Substitutions in a nanobody modelled against a Rosistilla barrel domain protein

The target was the Stress responsive A/B Barrel Domain protein from Rosistilla: MTQLPIEHTVTFQLSHPADSAAESDFLAAAAELASIPNVHNFQIRRQTSPKNSHRFGISMWFETAEHFAAYCDHPAHVEFVQERWLKEVADFQESDFEPLD

The starting nanobody, numbered sequentially along its chain, was: EVQLVESGGGLVQPGGSLRLSCAASGFTINVVSIIGWVRRAPGKGEELVARLNLYDGETSYADSVKGRFTISADISKNTAYLQMNSLRVEDTAVYYCAKGSVFGPPPDLGFAYWGQGTLVTVSS

Folding the sequences together gives this model.
């Protein structure tokens, strides 16, 4: 169950106007998630595909599914979701990947 | 060490009520949690009877229990509940509490953590 690495990705659209100070503040707060234990290769990037209206994407990977589950329940992650994500993200789509073999 | 521990099962007559509890330890039931109650009746497969998404507050129920069962959670007590009313003989099963996250892969029915189960027997 916990033997494969996981790449965790989410694309999202904010309620804030494009290029606003509130948008920049949210992205800065999201960057703090990189400090949670076992987060690897944390990136926040801009969406360029016209097929996806979500303007940003976050990606990271974990060595195991147990590390990913612990990240999801980590107090810093829970607090960020409660205080920022729930209030400021208008829509999102998660995609998580494991190796094919 | 993370655990989900169910309690509140037992023998009850048809038409009766039971309230199952699911206490979490080693982690929290929180705003990113998804809680499920899954039952396995003798000789049958698993049935997801109730699901609660704490992120958006949405619930869903199997048709077989809709209107009779209610799932809830109390974050301050780190505990989830299944209120079972108007119980029927066919509700006899081992009931498992399960927890997942709104973020993450759903390996088994969408849940990463499972309890050991509590037996509910409905008979005259």
């Amino acid at each position: 169950m916990t033997q494969l690495p996981i790449e965790h990705t989410v694309t999202f659209q904010l309620s804030h106007p494009a290029d606003s100070a509130a948008e920049s503040d949210f992205l800065a707060a999201a960057a703090e998630l990189a400090s949670i234990p076992n987060v690897h290769n944390f990136q926040i990037r801009r969406q360029t595909s016209p097929k996806n209206s979500h303007r940003f994407g976050i990606s990271m990977w974990f060595e195991t599914a147990e590390h990913f589950a612990a990240y999801c329940d980590h107090p810093a992650h829970v607090e960020f979701v409660q205080e920022r994500w729930l209030k400021e993200v208008a829509d999102f789509q998660e995609s998580d990947f494991e190796p094919l073999d | 060490e993370v655990q989900l521990v169910e309690s509140g099962g037992g023998l009850v007559q048809p038409g009766g009520s039971l309230r199952l509890s699911c206490a979490a330890s080693g982690f929290t039931i929180n705003v990113v949690s998804i809680i499920g109650w899954v039952r396995r009746a003798p000789g049958k497969g698993e049935e997801l009877v109730a699901r609660l998404n704490l992120y958006d507050g949405e619930t869903s129920y199997a048709d077989s229990v809709k209107g009779r069962f209610t799932i809830s959670a109390d974050i301050s007590k780190n505990t989830a509940y299944l209120q079972m009313n108007s119980l029927r003989v066919e509700d006899t099963a081992v009931y498992y509490c399960a927890k997942g996250s709104v973020f993450g892969p759903p390996p088994d029915l969408g849940f990463a953590y499972w309890g050991q189960g509590t037996l509910v027997t409905v008979s005259s």

All structures and outcomes described here came from computational prediction, and none was measured in an assay.

In step 1, the predicted affinity class for p.Val31Tyr with p.Lys99Tyr was severely compromised relative to the starting nanobody, which remained the template (the best design so far). Binder Val31 in CDR1 had rested against target Gln82, and Lys99 in CDR3 had formed a salt bridge with target Asp73. The variant could not be placed reliably. Tyrosine cannot supply a positive charge, which may have contributed.

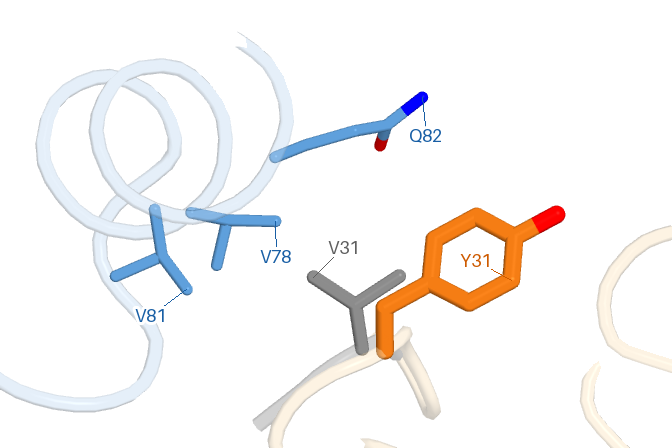
Binder p.Val31Tyr overlaid on the template pose near target Val78, Val81 and Gln82, with the old side chain gray, the new one orange and target residues blue. Dashes in these pictures mark polar contacts in a single prediction; some don't hold up in repeat predictions, and the text doesn't count them.

With the template as the baseline, p.Phe103Tyr and p.Gly104Trp in step 2 lowered predicted affinity. In CDR3, Phe103 had nestled among target His8, His77, Trp85, Phe92 and Glu94, while the Gly104 backbone hydrogen-bonded to that glutamate. No dependable pose emerged, perhaps because this closely fitted segment had little room for an added hydroxyl and an indole ring.

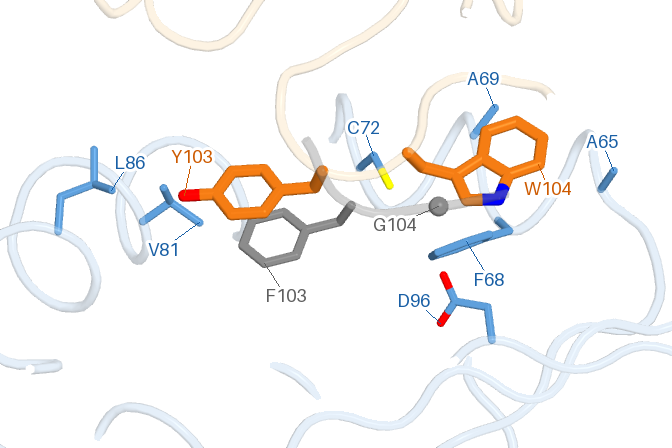
Binder p.Phe103Tyr and p.Gly104Trp, with target residues including Phe68, Cys72 and Asp96.

When p.Val32Lys and p.Tyr55Met were introduced in step 3, modelled binding declined sharply. Binder Val32 had touched target Val81, and Tyr55 in CDR2 had lain against target Val81, Trp85, Leu86 and Phe92, hydrogen-bonding to Trp85. The new contacts were uncertain, but a charged lysine plausibly suited this nonpolar patch poorly.

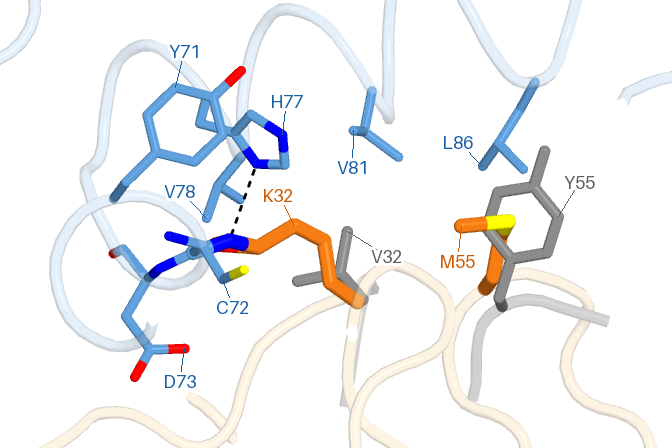
Binder p.Val32Lys and p.Tyr55Met, with target residues including Val78, Val81 and Leu86.

In step 4, predicted affinity for the variant carrying p.Asn30Arg and p.Val31Thr was heavily compromised. The original CDR1 residues had met Val78 and Gln82, respectively, on a target helix, whereas the variant had no trustworthy placement. A long cation and a new hydroxyl may both have disturbed this packing.

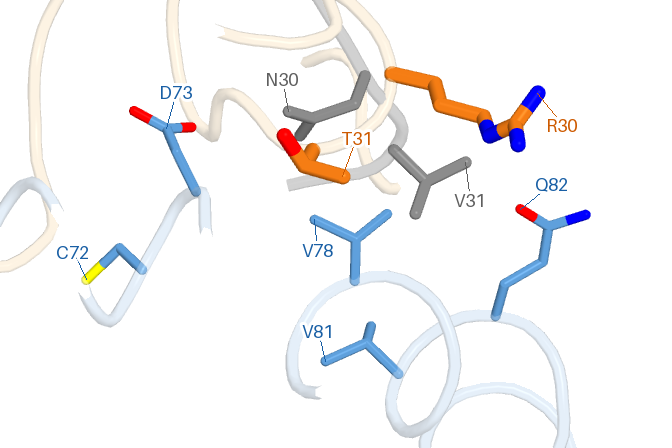
Binder p.Asn30Arg and p.Val31Thr overlaid on the template pose near target Asp73, Val78 and Gln82.

Against the same template, p.Asn30Asp and p.Val32Ile in step 5 greatly lowered computed affinity. Binder Asn30 and Val32 had contacted target Val78 and Val81, and their replacements could not be located with confidence. Repulsion from nearby target Asp73 and crowding by the larger isoleucine were both possible causes.

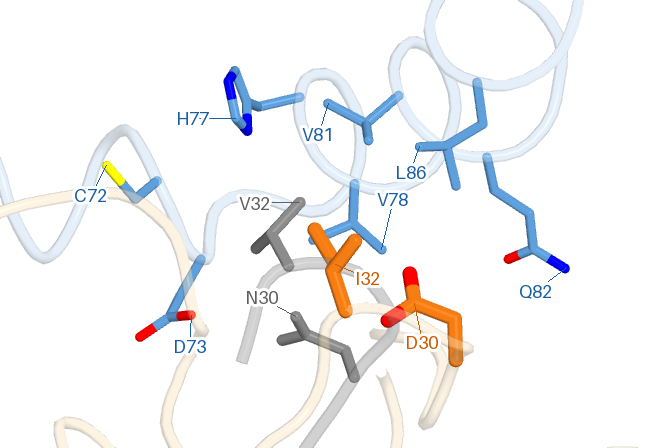
Binder p.Asn30Asp and p.Val32Ile, with target residues including Asp73, Val78 and Val81.

When p.Tyr55Ala was introduced alone in step 6, predicted binding held about steady, and the template was retained. Alanine gave up the ring's packing and the hydrogen bond to target Trp85, only grazing target Leu86, while binder Val32 gained contact with target Val78. The tyrosine thus seemed dispensable despite its many neighbours, which cast suspicion on the lysine in step 3.

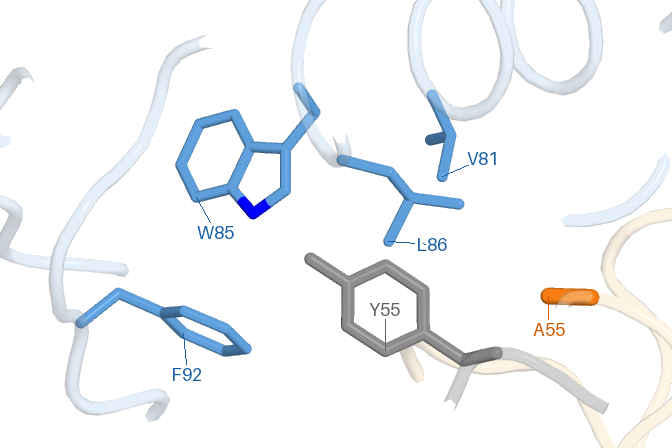
Binder p.Tyr55Ala, with target Val81, Trp85, Leu86 and Phe92.

In step 7, the predicted affinity class for p.Leu52Ile with p.Asn53Asp was essentially unaltered, and the pair was not carried forward. Neither CDR2 position made a persistent contact with the target before or after the change, which probably explained the tolerance.

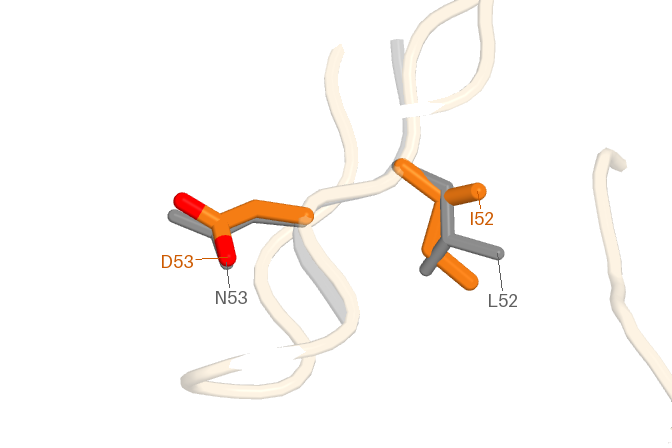
Binder p.Leu52Ile and p.Asn53Asp, with no target residue close enough to be drawn.

Relative to the template, p.Asn30His and p.Val102Pro in step 8 lowered expected affinity markedly. Binder Asn30 had leaned on target Val78, whereas Val102 in CDR3 had only brushed target Glu94. The variant's pose was unresolved. Histidine may have been too bulky, or proline may have distorted the backbone leading into binder Phe103.

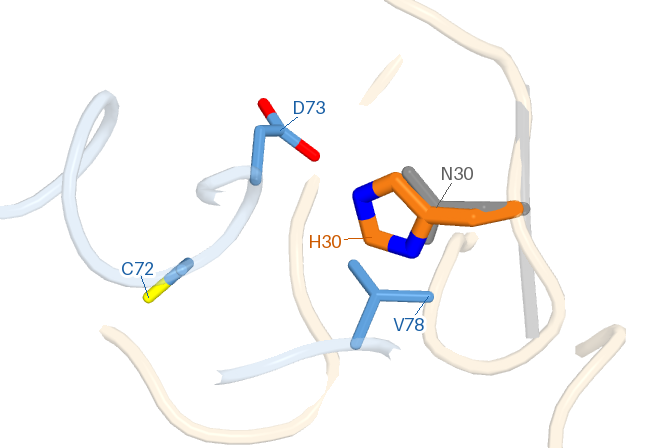
Binder p.Asn30His overlaid on the template pose near target Cys72, Asp73 and Val78.

When p.Val31Thr was introduced by itself in step 9, modelled binding declined. Valine had packed against target Gln82, and no reliable pose was found with threonine. Because threonine has nearly the same shape but carries a hydroxyl in place of a methyl, the result suggested that this position preferred a nonpolar side chain.

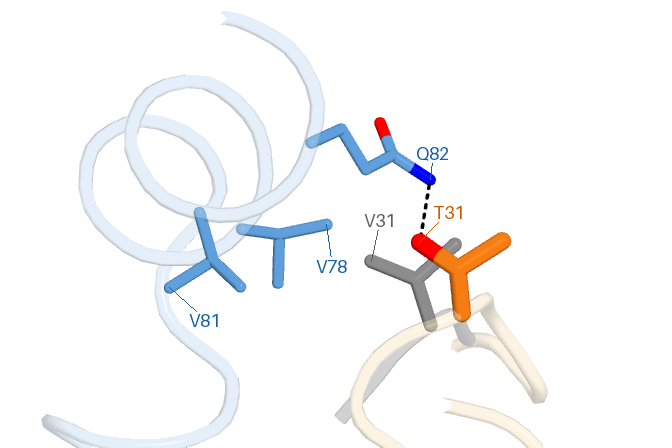
Binder p.Val31Thr, with target Val78, Val81 and Gln82.

In step 10, computed affinity with p.Tyr55Phe and p.Phe103Asn was compromised, and the binding arrangement was uncertain. The changes removed the hydroxyl of binder Tyr55 and the CDR3 ring that had sat against target His8, His77 and their neighbours. Since position 55 had tolerated alanine, loss of the Phe103 ring was the likelier cause, although it was not tested alone.

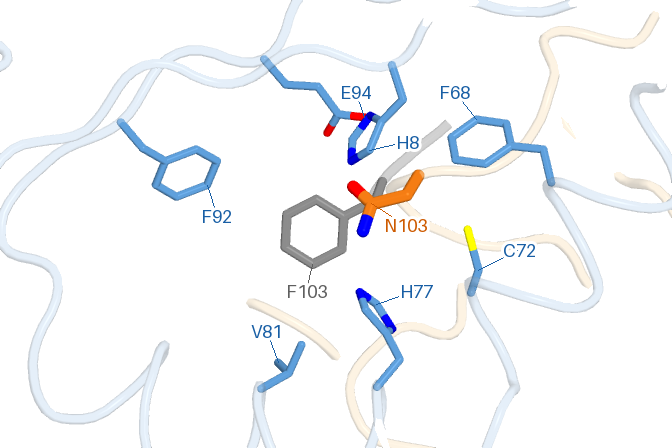
Binder p.Phe103Asn, with target residues including His8, His77, Phe92 and Glu94.

With the template as the baseline, p.Val31Leu and p.Lys99Tyr in step 11 lowered predicted affinity steeply. Neither the packing against target Gln82 nor any substitute for the salt bridge to target Asp73 could be established. Both variants bearing Tyr99 had fared very poorly, consistent with a need for the lysine, but both had also altered the sensitive binder position 31.

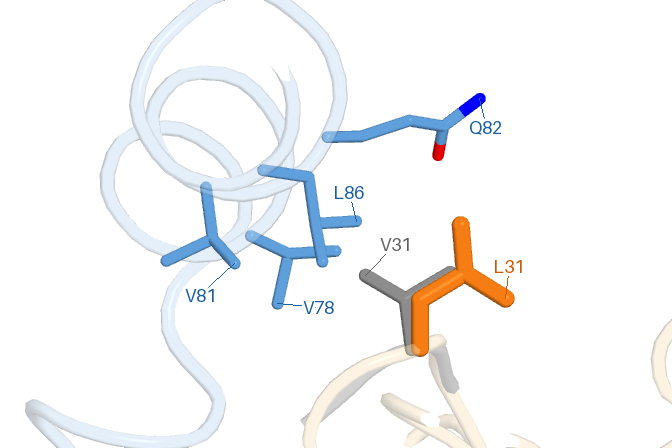
Binder p.Val31Leu overlaid on the template pose near target Val78, Val81, Gln82 and Leu86.

When p.Ser101Tyr was introduced in step 12, predicted binding improved, and the variant became the template. Serine at this CDR3 position had reached only target Cys72. Tyrosine extended across target Ala69, Cys72 and Asp73 and hydrogen-bonded to Asp73. The benefit probably arose because one side chain could both cover more of the helix and offer its aspartate a polar partner.

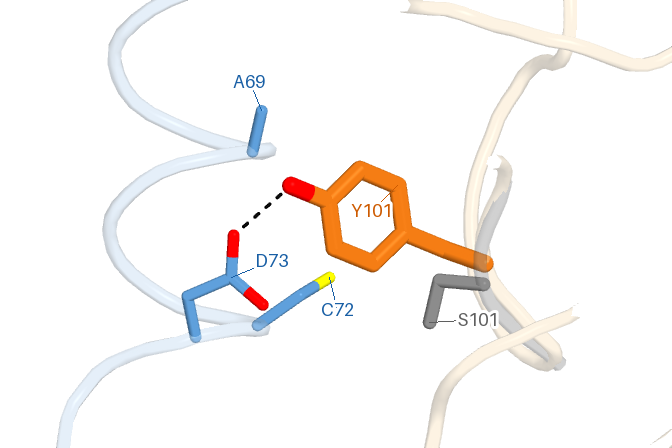
Binder p.Ser101Tyr, with target Ala69, Cys72 and Asp73.

In step 13, the predicted affinity class for p.Tyr101Leu with p.Phe103Tyr was severely compromised. Binder Leu101 lacked the hydrogen bond to target Asp73 and scarcely reached Ala69. Binder residue 103 left target His8, His77, Phe92 and Glu94 for Glu98, and the backbone bond from binder Gly104 to target Glu94 disappeared. CDR3 appeared to have been dislodged, though either change could have been responsible.

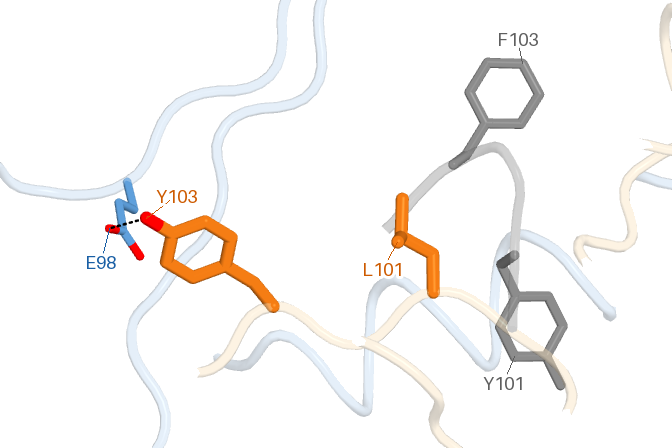
Binder p.Tyr101Leu and p.Phe103Tyr, with the template overlaid on the variant's pose and target Glu98 drawn.

Compared with the template, p.Val31Ile and p.Val102Ile in step 14 raised computed affinity, and both were carried forward. Binder Ile31 met target Val81 and Gln82, as valine had in this template, and Ile102 still only skimmed target Glu94. Binder Tyr55 lost its hydrogen bond to target Trp85. The contacts did not explain the gain, and neither change could be credited separately.

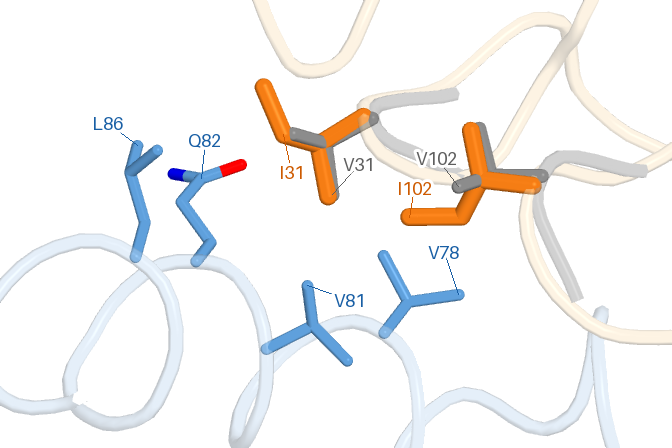
Binder p.Val31Ile and p.Val102Ile, with target Val78, Val81, Gln82 and Leu86.

When p.Pro105Ser and p.Ala112Met were introduced in step 15, modelled binding improved, and the pair joined the template. Within CDR3, Ser105 gave up the proline's contact with target Phe68, which binder Phe103 now engaged. Met112 reached target Ala65, Glu66 and Ala69, where alanine had made no lasting contact. Its long, flexible nonpolar chain plausibly extended the interface along the helix, although the serine may also have helped by relaxing the loop.

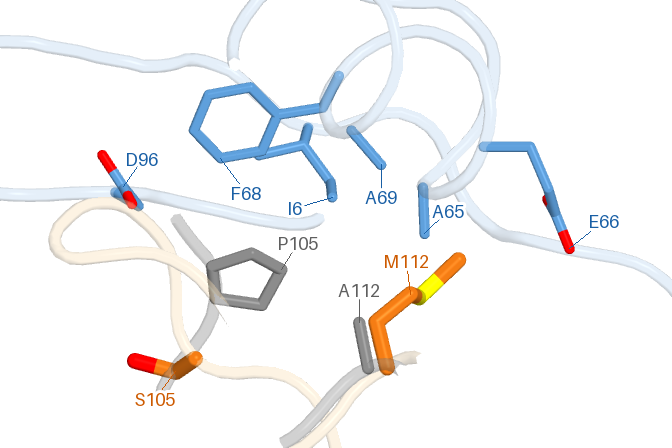
Binder p.Pro105Ser and p.Ala112Met, with target residues including Ala65, Glu66, Phe68 and Ala69.

In step 16, expected affinity with p.Tyr101Lys and p.Phe103Ile was greatly compromised. Binder Tyr101 had spanned target Ala69, Cys72 and Asp73, and Phe103 had lain among target His8, Phe68, Cys72, His77 and Glu94. No credible pose remained. Although lysine could in principle pair with the aspartate, neither replacement offered the broad, flat surface that these sites seemed to prefer.

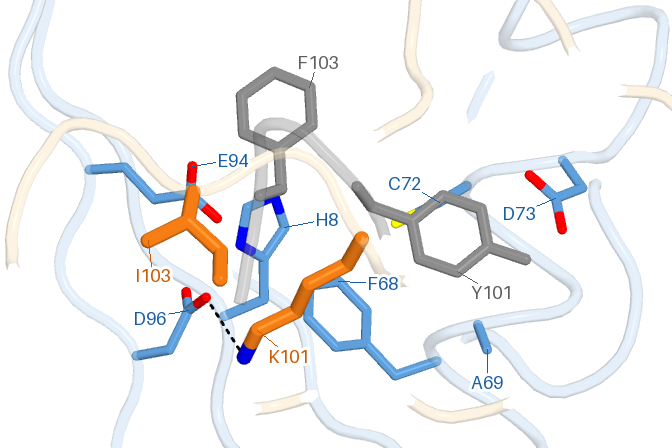
Binder p.Tyr101Lys and p.Phe103Ile, with target residues including His8, Phe68, Cys72 and Asp73.

With the template as the baseline, p.Asn30Arg and p.Tyr55Phe in step 17 strongly lowered predicted affinity. Binder Asn30 had by then been hydrogen-bonding to target Asp73 as well as touching Val78, while Tyr55 had covered the nonpolar target patch around Trp85 without a hydrogen bond. The variant could not be positioned reliably. Given the earlier tolerance at position 55, the long arginine was the more probable cause.

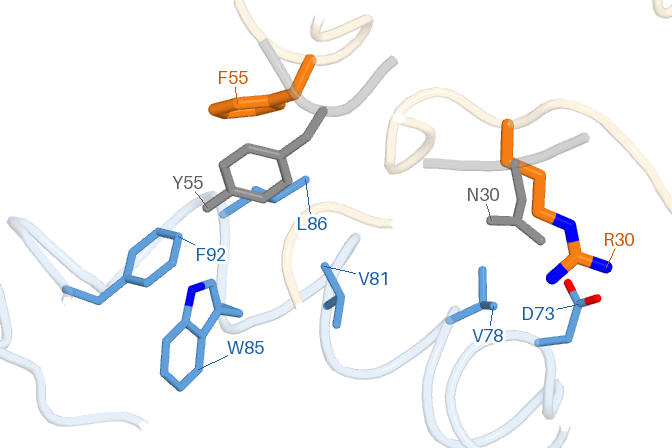
Binder p.Asn30Arg and p.Tyr55Phe, with target residues including Asp73, Val78, Trp85 and Phe92.

The best design overall was that of step 15, which carried p.Val31Ile, p.Ser101Tyr, p.Val102Ile, p.Pro105Ser and p.Ala112Met. It had a confidently modelled interface and was predicted to bind far better than the starting nanobody. Its sequence was: EVQLVESGGGLVQPGGSLRLSCAASGFTINIVSIIGWVRRAPGKGEELVARLNLYDGETSYADSVKGRFTISADISKNTAYLQMNSLRVEDTAVYYCAKGYIFGSPPDLGFMYWGQGTLVTVSS

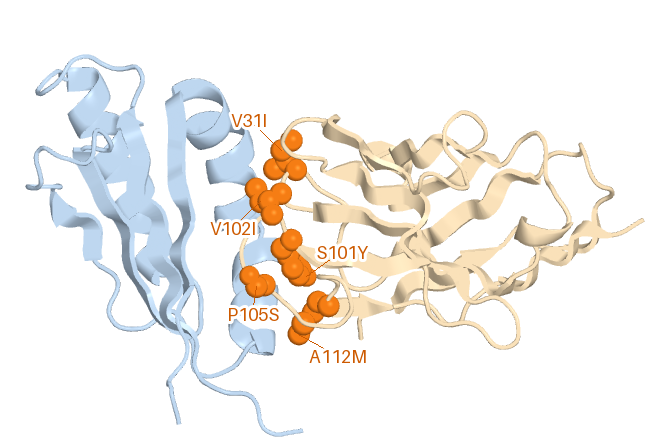
The whole final complex, with the target pale blue, the binder pale orange and side chains that differ from the start as orange spheres.

Taken together, the predictions favored a binder whose CDR3 covered the target's helical surface and reached the adjoining strands. This meant a positive Lys99 paired with target Asp73, an aromatic, hydrogen-bonding Tyr101 beside that same aspartate, and a nonpolar Phe103 ring among target His8, Phe68 and His77. A small Gly104 offered its backbone to target Glu94 and Asp96, and a long nonpolar Met112, introduced with Ser105, lay against target Ala65, Glu66 and Ala69. In CDR1, they favored a compact, neutral Asn30 near target Asp73 and Val78, with branched nonpolar residues at 31 and 32 against target Val81. The tested CDR2 positions appeared less demanding.

The predictions disfavored polar threonine at binder position 31. They also went against variants that replaced binder Asn30, Val32, Lys99, Tyr101 or Phe103, or that placed proline at 102 or tryptophan at 104, although these cautions rested on paired changes whose individual effects were not separated.